# Side-chain substitutions in a minibinder for a bacterial ATP-binding protein

Target, a bacterial ATP-binding protein or one domain of it: MPEIKSTAKIEHLQRLIEFVAGHAEKAGFNVKRINEIELAAEEALVNIFKYAYPGIDGDVVLDCRSENEVGFILEISDNGAPFNILEVPDPDVTAAISDREIGGLGVFFIKKMADEARYRRKGNYNILTLIFRKE

Starting binder, 75 residues: MITFEEARTELLKIRDSDLSYAQKQKYVKGLVNLMERVSFPLAQADELMELIRETLGPDADAYYVDRRTGKVRQR

Backbone model:
Amino acid sequence: MPEIKSTAKIEHLQRLIEFVAGHAEKAGFNVKRINEIELAAEEALVNIFKYAYPGIDGDVVLDCRSENEVGFILEISDNGAPFNILEVPDPDVTAAISDREIGGLGVFFIKKMADEARYRRKGNYNILTLIFRKE
Amino acid sequence: MITFEEARTELLKIRDSDLSYAQKQKYVKGLVNLMERVSFPLAQADELMELIRETLGPDADAYYVDRRTGKVRQR
């Protein structure tokens, strides 16, 4: 299973997204679907970078595979604090900026673009699984 | 399909975020790809286009409202 490991920092985001997009392309996904996979992966990674390692450095591992009848499977693992990204509330955009809690962007692209999204905590690891079928 | 309220909410989040400009451009493009599938009342399409303009400045010229269909589209 192809994987990439990186420190969980925003400066590595583009390289991680390129890894995911390259494997989706090899699996025969078209450009539009690859862009959707990229947006969902970017949203997931930005939230993980923000929440999994408060005040410390840590790592993230991305695993990609394609399975007939299932689709493209992206697993994103971190060894940070327990954090279910799928339950992060969206920011309240009706509040004044000074009164809003600063947080992630929510999970809009994940929910709109992934056909399945699952979270589990296994031992000391957060594991997010995103599944994308070809359109 | 994306709704007006979803598109408006996401454009507000992108505009007001601390994302880099390059990230904002990617997110707006992805959002417009969803919006191109939907005909909005023209007042709503104009509001969405104004949020894109507020987010991207001159680069919002890559996008427009098709006044015949009510779709927000990329040129």

The site lay mostly on target helices, with hydrophobic L39, I102, L105, F108 and F109 alongside charged K32, E42, E43 and K112, and a loop carrying P91 and V93. The starting design, which served as the first lead, met it mainly through helices 1 and 2. All structures and binding outcomes here were computed predictions, not measurements.

## L12Y, D16A and Y27V

In binder helix 1, L12 touched target V93, while D16 met target I97 and paired with R100. Y27, in helix 2, lay against target L39, E42, L105 and F109.

The mutant was expected to be a weaker binder than the current lead. The binder moved, Y12 found no steady partner, A16 only grazed target I102, and V27 kept just L39 and F109. Thinner packing probably contributed, though no single substitution could be blamed.

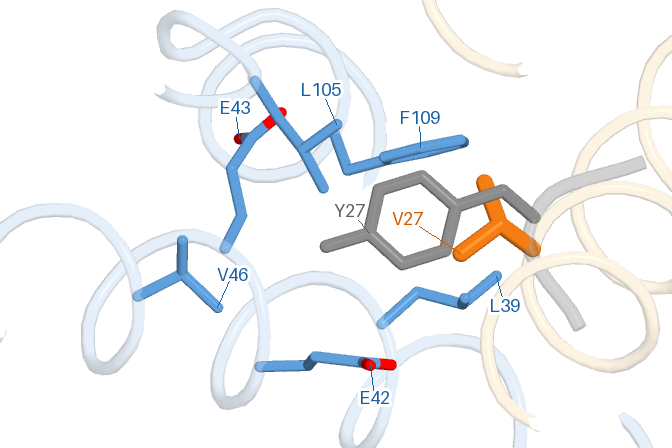
Y27V near target L39, E42, L105 and F109, with the old side chain gray, the new one orange and target residues blue. In every panel, a dashed line is a polar contact in that particular model; the text follows the consensus of the predictions, so the two can differ.

## L31P

Binder L31, in helix 2, rested on target F108. With proline there, a weaker binder was predicted. P31 touched target F109 instead. Proline lacks the amide hydrogen needed for helical hydrogen bonding, so it may have strained the helix.

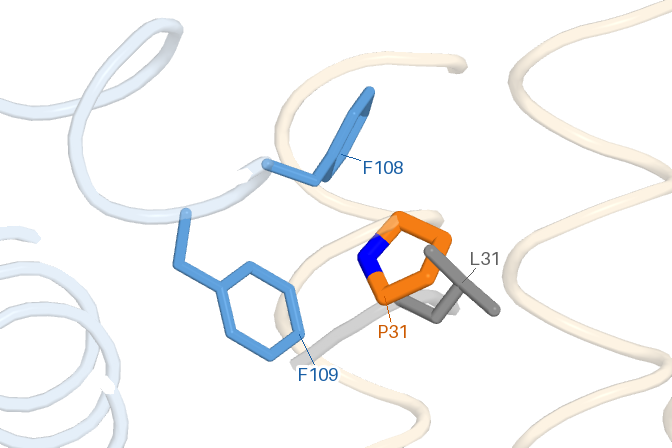
L31P beside target F108 and F109.

## L31V

The same binder leucine, next to target F108, became valine. Expected binding was essentially unchanged. V31 also switched to target F109, which suggested that proline's cost had come from its backbone effects more than from the change of partner.

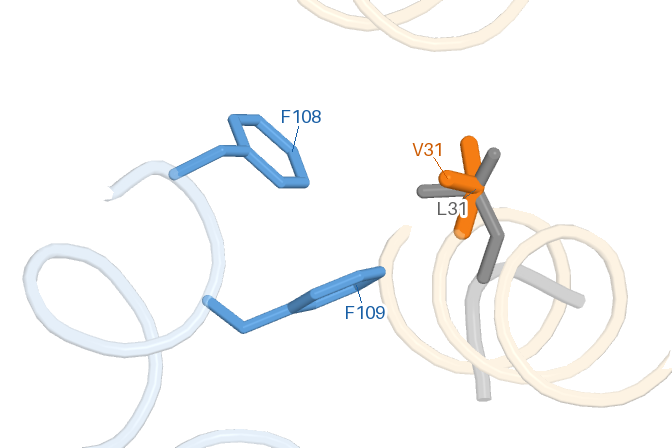
L31V with target F108 and F109.

## K13S, G30V and L34F

Binder K13, in helix 1, paired with target D90, touched P91 and L105, and hydrogen-bonded to the L105 backbone. In helix 2, G30 skimmed target L39, F109 and M113, and L34 met F108.

This mutant was expected to be a weaker binder, and it could not be placed reliably on the target. Crowding by the larger helix 2 residues was plausible, but there were no dependable contacts to test that idea.

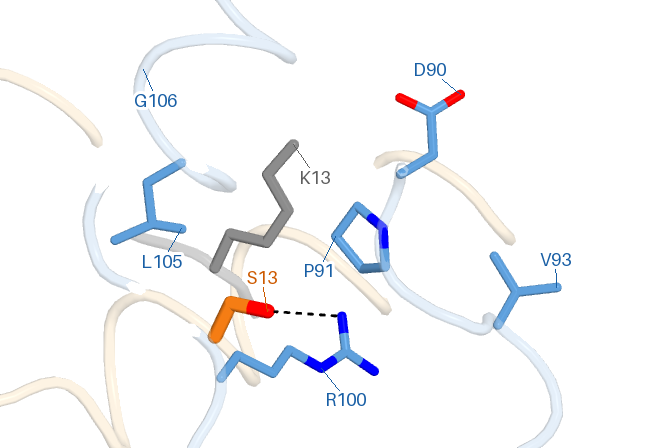
K13S near target D90, P91 and L105.

## E6L, L19I and L31A

Binder E6, in helix 1, touched target F108 and formed a salt bridge with K112. L19, in the loop after that helix, contacted target L105, and L31 contacted F108.

The prediction stayed about level with the current lead. In a shifted arrangement, L6 retained target F108, I19 met I102 and A31 met F109. A new hydrogen bond from binder Y27 to target E43 may have offset the lost salt bridge.

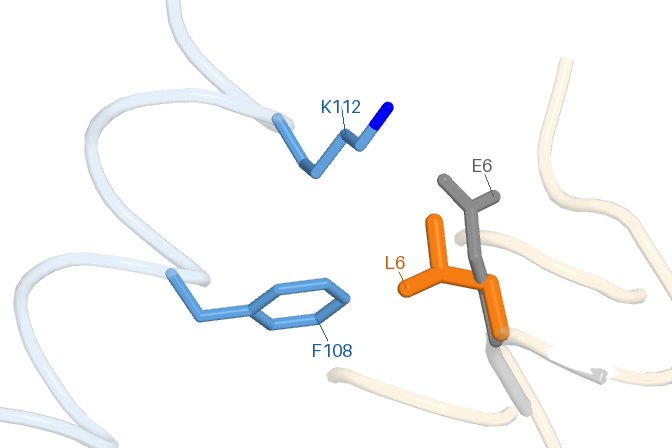
E6L near target F108 and K112, with the old binder laid onto the new pose.

## L19A, K26R and G30R

Binder L19 lay on target L105. In helix 2, K26 brushed target L39 and E42, and G30 brushed L39, F109 and M113.

A weaker binder was expected. Both arginines formed salt bridges with target E42, and R30 also reached E43 and F109. However, the binder moved, A19 had no lasting contact, and binder K13 left target L105. The new ion pairs apparently did not repay the lost packing.

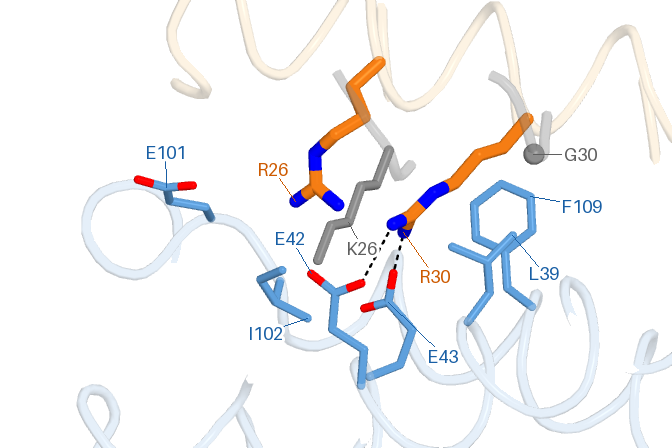
G30R and K26R near target L39, E42, E43 and F109.

## I2Y, E10F and L34M

Binder I2 in the N-terminal loop, E10 in helix 1 and L34 in helix 2 all touched target F108. E10 also sat near the like-charged target D90.

The combination was predicted to be a weaker binder, with no trustworthy placement on the target. Changing several neighbors of F108 at once may have spoiled the fit, but contacts offered no explanation.

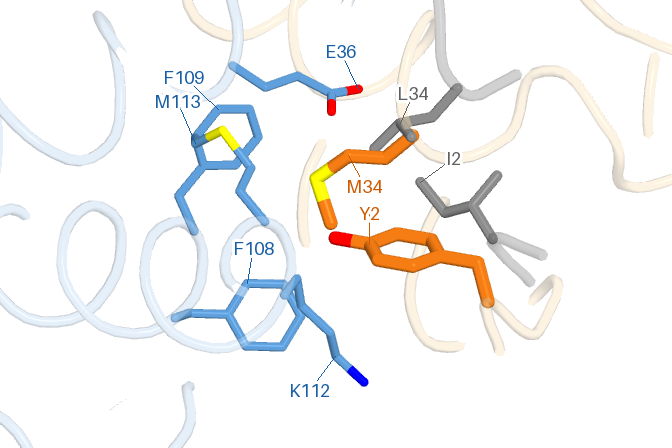
L34M and I2Y around target F108, F109, K112 and M113.

## E10F

Here only binder E10, beside target F108 and D90, was replaced. The mutant was expected to bind about as well as the current lead. F10 met target L105, F108 and F109, but the binder shifted and its L19 lost L105, perhaps cancelling the gain. The previous result therefore seemed to require I2Y, L34M or both.

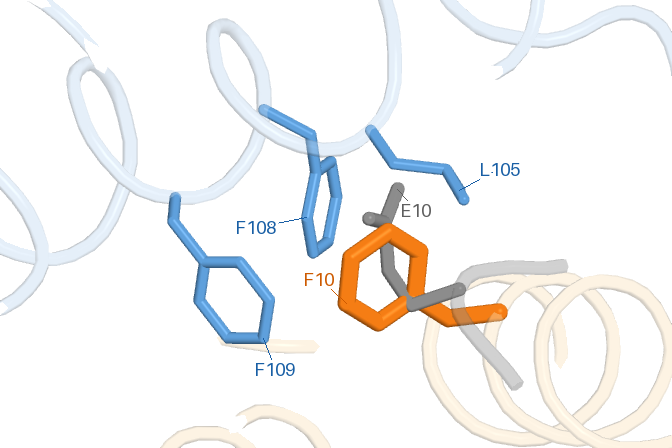
E10F with target L105, F108 and F109.

## L12Q and D16L

In helix 1, binder L12 touched target V93, and D16 engaged I97 and R100. Replacing both made little difference to predicted binding. Q12 met target I97 and L16 met I102, so the original contacts, including the salt bridge, appeared replaceable.

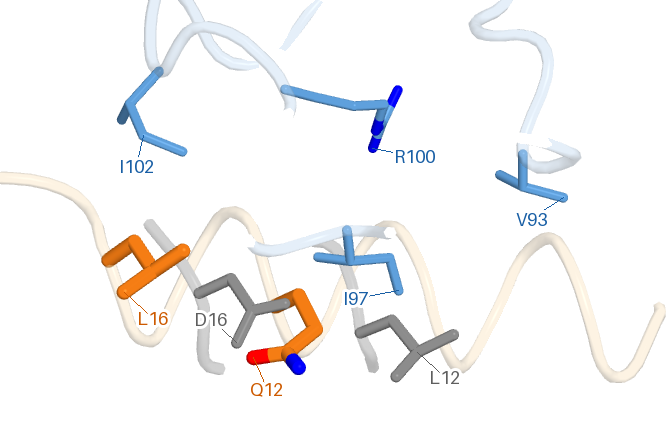
D16L and L12Q near target V93, I97, R100 and I102.

## E10R and Y27F

Binder E10 bordered target F108 and D90, while Y27 spanned L39, E42, L105 and F109.

The pair was expected to make a weaker binder. R10 kept target F108, paired with E43 and hydrogen-bonded to the L105 backbone, and F27 kept the tyrosine's partners and added E43. Binder D16 lost its salt bridge to target R100, but that had been tolerated before. The contacts did not explain the decline, though burying arginine or removing the hydroxyl might have been costly.

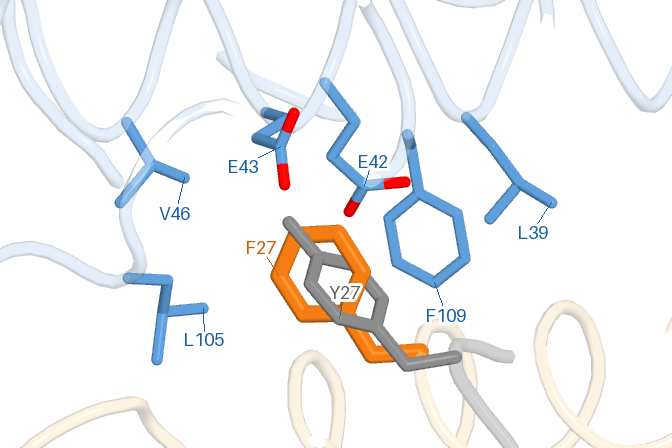
Y27F among target L39, E42, E43, L105 and F109.

## L19F

Binder loop residue L19 rested against target L105. Phenylalanine there was expected to give a stronger binder, and this mutant became the current lead.

F19 covered target G104 as well as L105. As the binder resettled, its I14 reached target L105, K26 reached L39 and Y27 hydrogen-bonded to E42, while K13 left L105. The benefit could have come from the broader ring or from the repositioning.

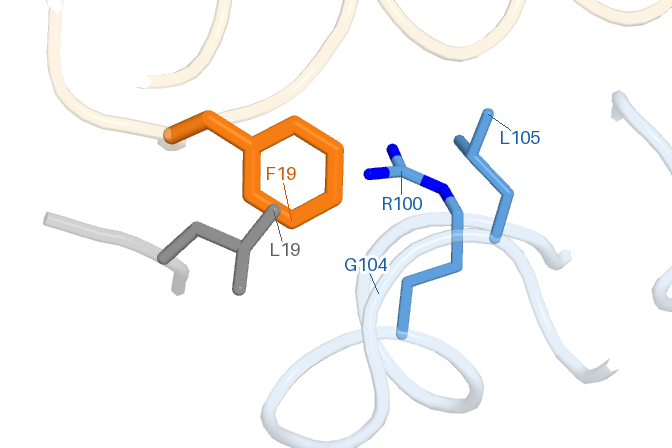
L19F near target R100, G104 and L105.

## E10M and K13L

In the new lead, binder E10 touched target L105 and F108, and K13 touched P91. Neither helix 1 residue had a salt bridge.

Again a stronger binder was predicted, and both substitutions were carried forward. M10 contacted target P91 and F108, L13 contacted P91 and I97, and binder Y27 now hydrogen-bonded to target E43. Nonpolar side chains probably suited this greasy patch better than unpaired charges, although their separate contributions were unknown.

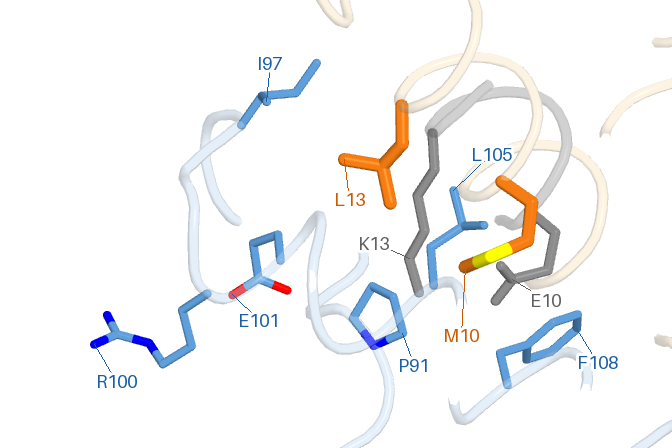
K13L and E10M near target P91, I97, L105 and F108.

## M1G

The binder's N-terminal methionine only grazed target K112. Expected binding was much the same with glycine. The G1 backbone hydrogen-bonded to target K112, but a bond at a flexible chain end was probably worth little, and the substitution was not kept.

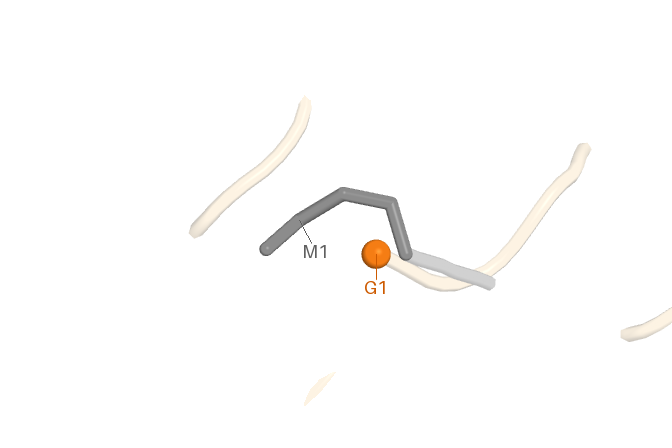
M1G, with no target residue close enough to be drawn.

## F19L, S20P and E36R

Binder F19 by now lay against target I102, and its loop neighbor S20 had no steady partner. Binder E36, in helix 2, paired with target K32.

The mutant was expected to be a stronger binder and became the current lead. The restored L19 kept target I102, while P20 made no lasting contact. R36 lay along target K32 and formed salt bridges with target E36 and E135. Binder N33 gained a hydrogen bond to the target K32 backbone. Better charge matching was a plausible cause, as was a stiffer loop, but neither was isolated.

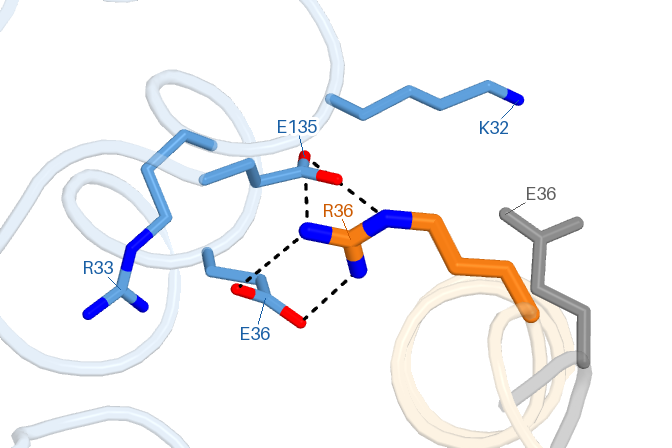
Binder E36R near target K32, R33, E36 and E135.

## Q23Y and G30S

In helix 2, binder Q23 lightly touched target E43, and G30 skimmed L39, F109 and M113.

These substitutions were predicted to yield a weaker binder. Y23 found no stable partner. S30 met target F109, but binder K26 lost its packing against target L39 and E42, and Y27 lost L105. Added bulk may have kept the helix from seating closely.

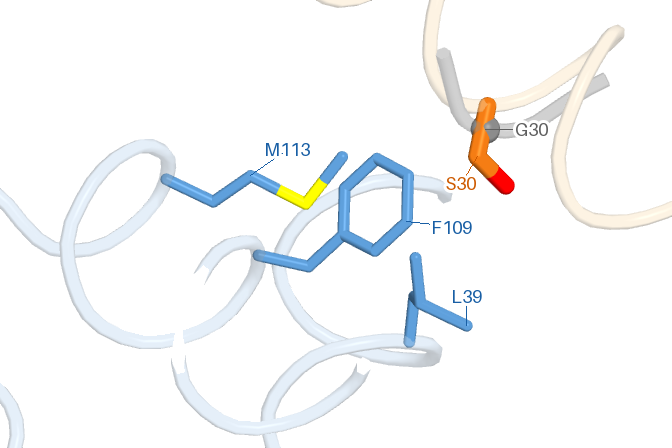
G30S facing target L39, F109 and M113.

## L19Y, Y27W and R36V

Binder L19 touched target I102, and Y27 hydrogen-bonded to target E43 while lying against L105 and F109. R36 met target K32 and paired with target E36 and E135.

Relative to the current lead, a weaker binder was expected. Y19 added a hydrogen bond to the target I102 backbone, and W27 preserved the tyrosine's contacts. V36 barely reached target K32, and binder N33 lost its backbone bond there. The missing salt bridges were the most visible explanation, though the larger rings could also have contributed.

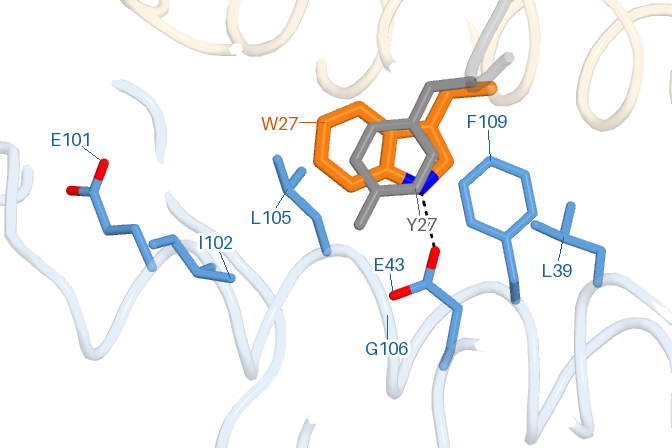
Y27W near target E43, L105 and F109.

## Y27K and Q74M

Binder Y27 engaged target E43, L105 and F109, whereas Q74, in strand 2, only brushed target K32.

This mutant was expected to be a far weaker binder. K27 formed a salt bridge with target E43 and still touched L105 and F109, but binder M10 lost target F109 and K26 lost L39. M74 remained marginal. The likelier cause was the exchange of a broad ring for a flexible, charged chain beside hydrophobic residues.

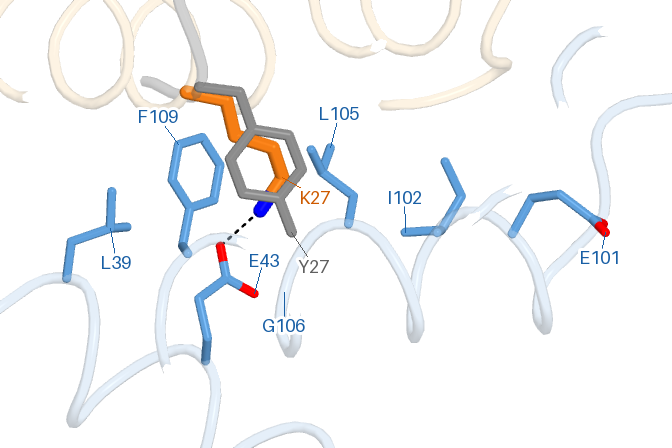
Y27K near target E43, L105 and F109.

## The final design

The best design was the F19L, S20P and E36R mutant. It differed from the start by E10M, K13L, S20P and E36R, with position 19 back to leucine. It was expected to be a far stronger binder than the starting design, and its interface was modelled with confidence.

Final binder: MITFEEARTMLLLIRDSDLPYAQKQKYVKGLVNLMRRVSFPLAQADELMELIRETLGPDADAYYVDRRTGKVRQR

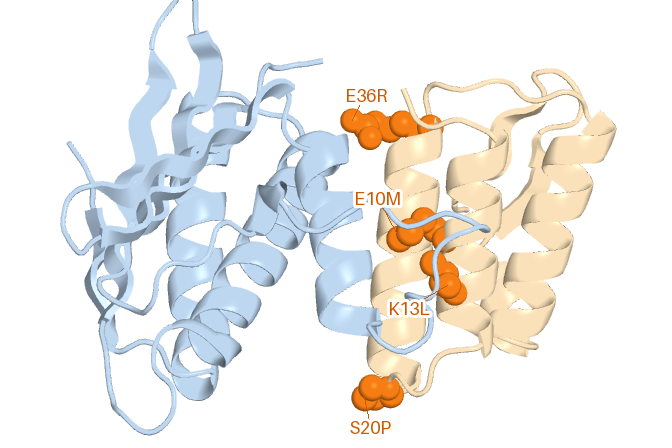
The final complex, with the target pale blue, the binder pale orange and side chains that differ from the start as orange spheres.

## What this target wants from a binder

The predictions favored nonpolar coverage of target P91, L105, F108 and F109, supplied by binder M10 and L13 and flanked by I2, L31 and L34. Leucine or phenylalanine served at binder position 19, near target I102 and L105, and position 31 tolerated valine. Tyrosine was preferred at binder position 27, where it combined ring packing with a hydrogen bond to target E43. Every mutant that replaced it was predicted to be weaker, although each carried other substitutions.

Charge was favored around this patch, with binder R36 paired to target E36 and E135, R37 to E135, K26 to E42 and E6 to K112. Extra salt bridges from binder positions 10, 27 or 30 came with weaker predicted binding. The predictions also argued against proline at binder position 31 and, more tentatively because those substitutions came in groups, against enlarging G30 or replacing L34.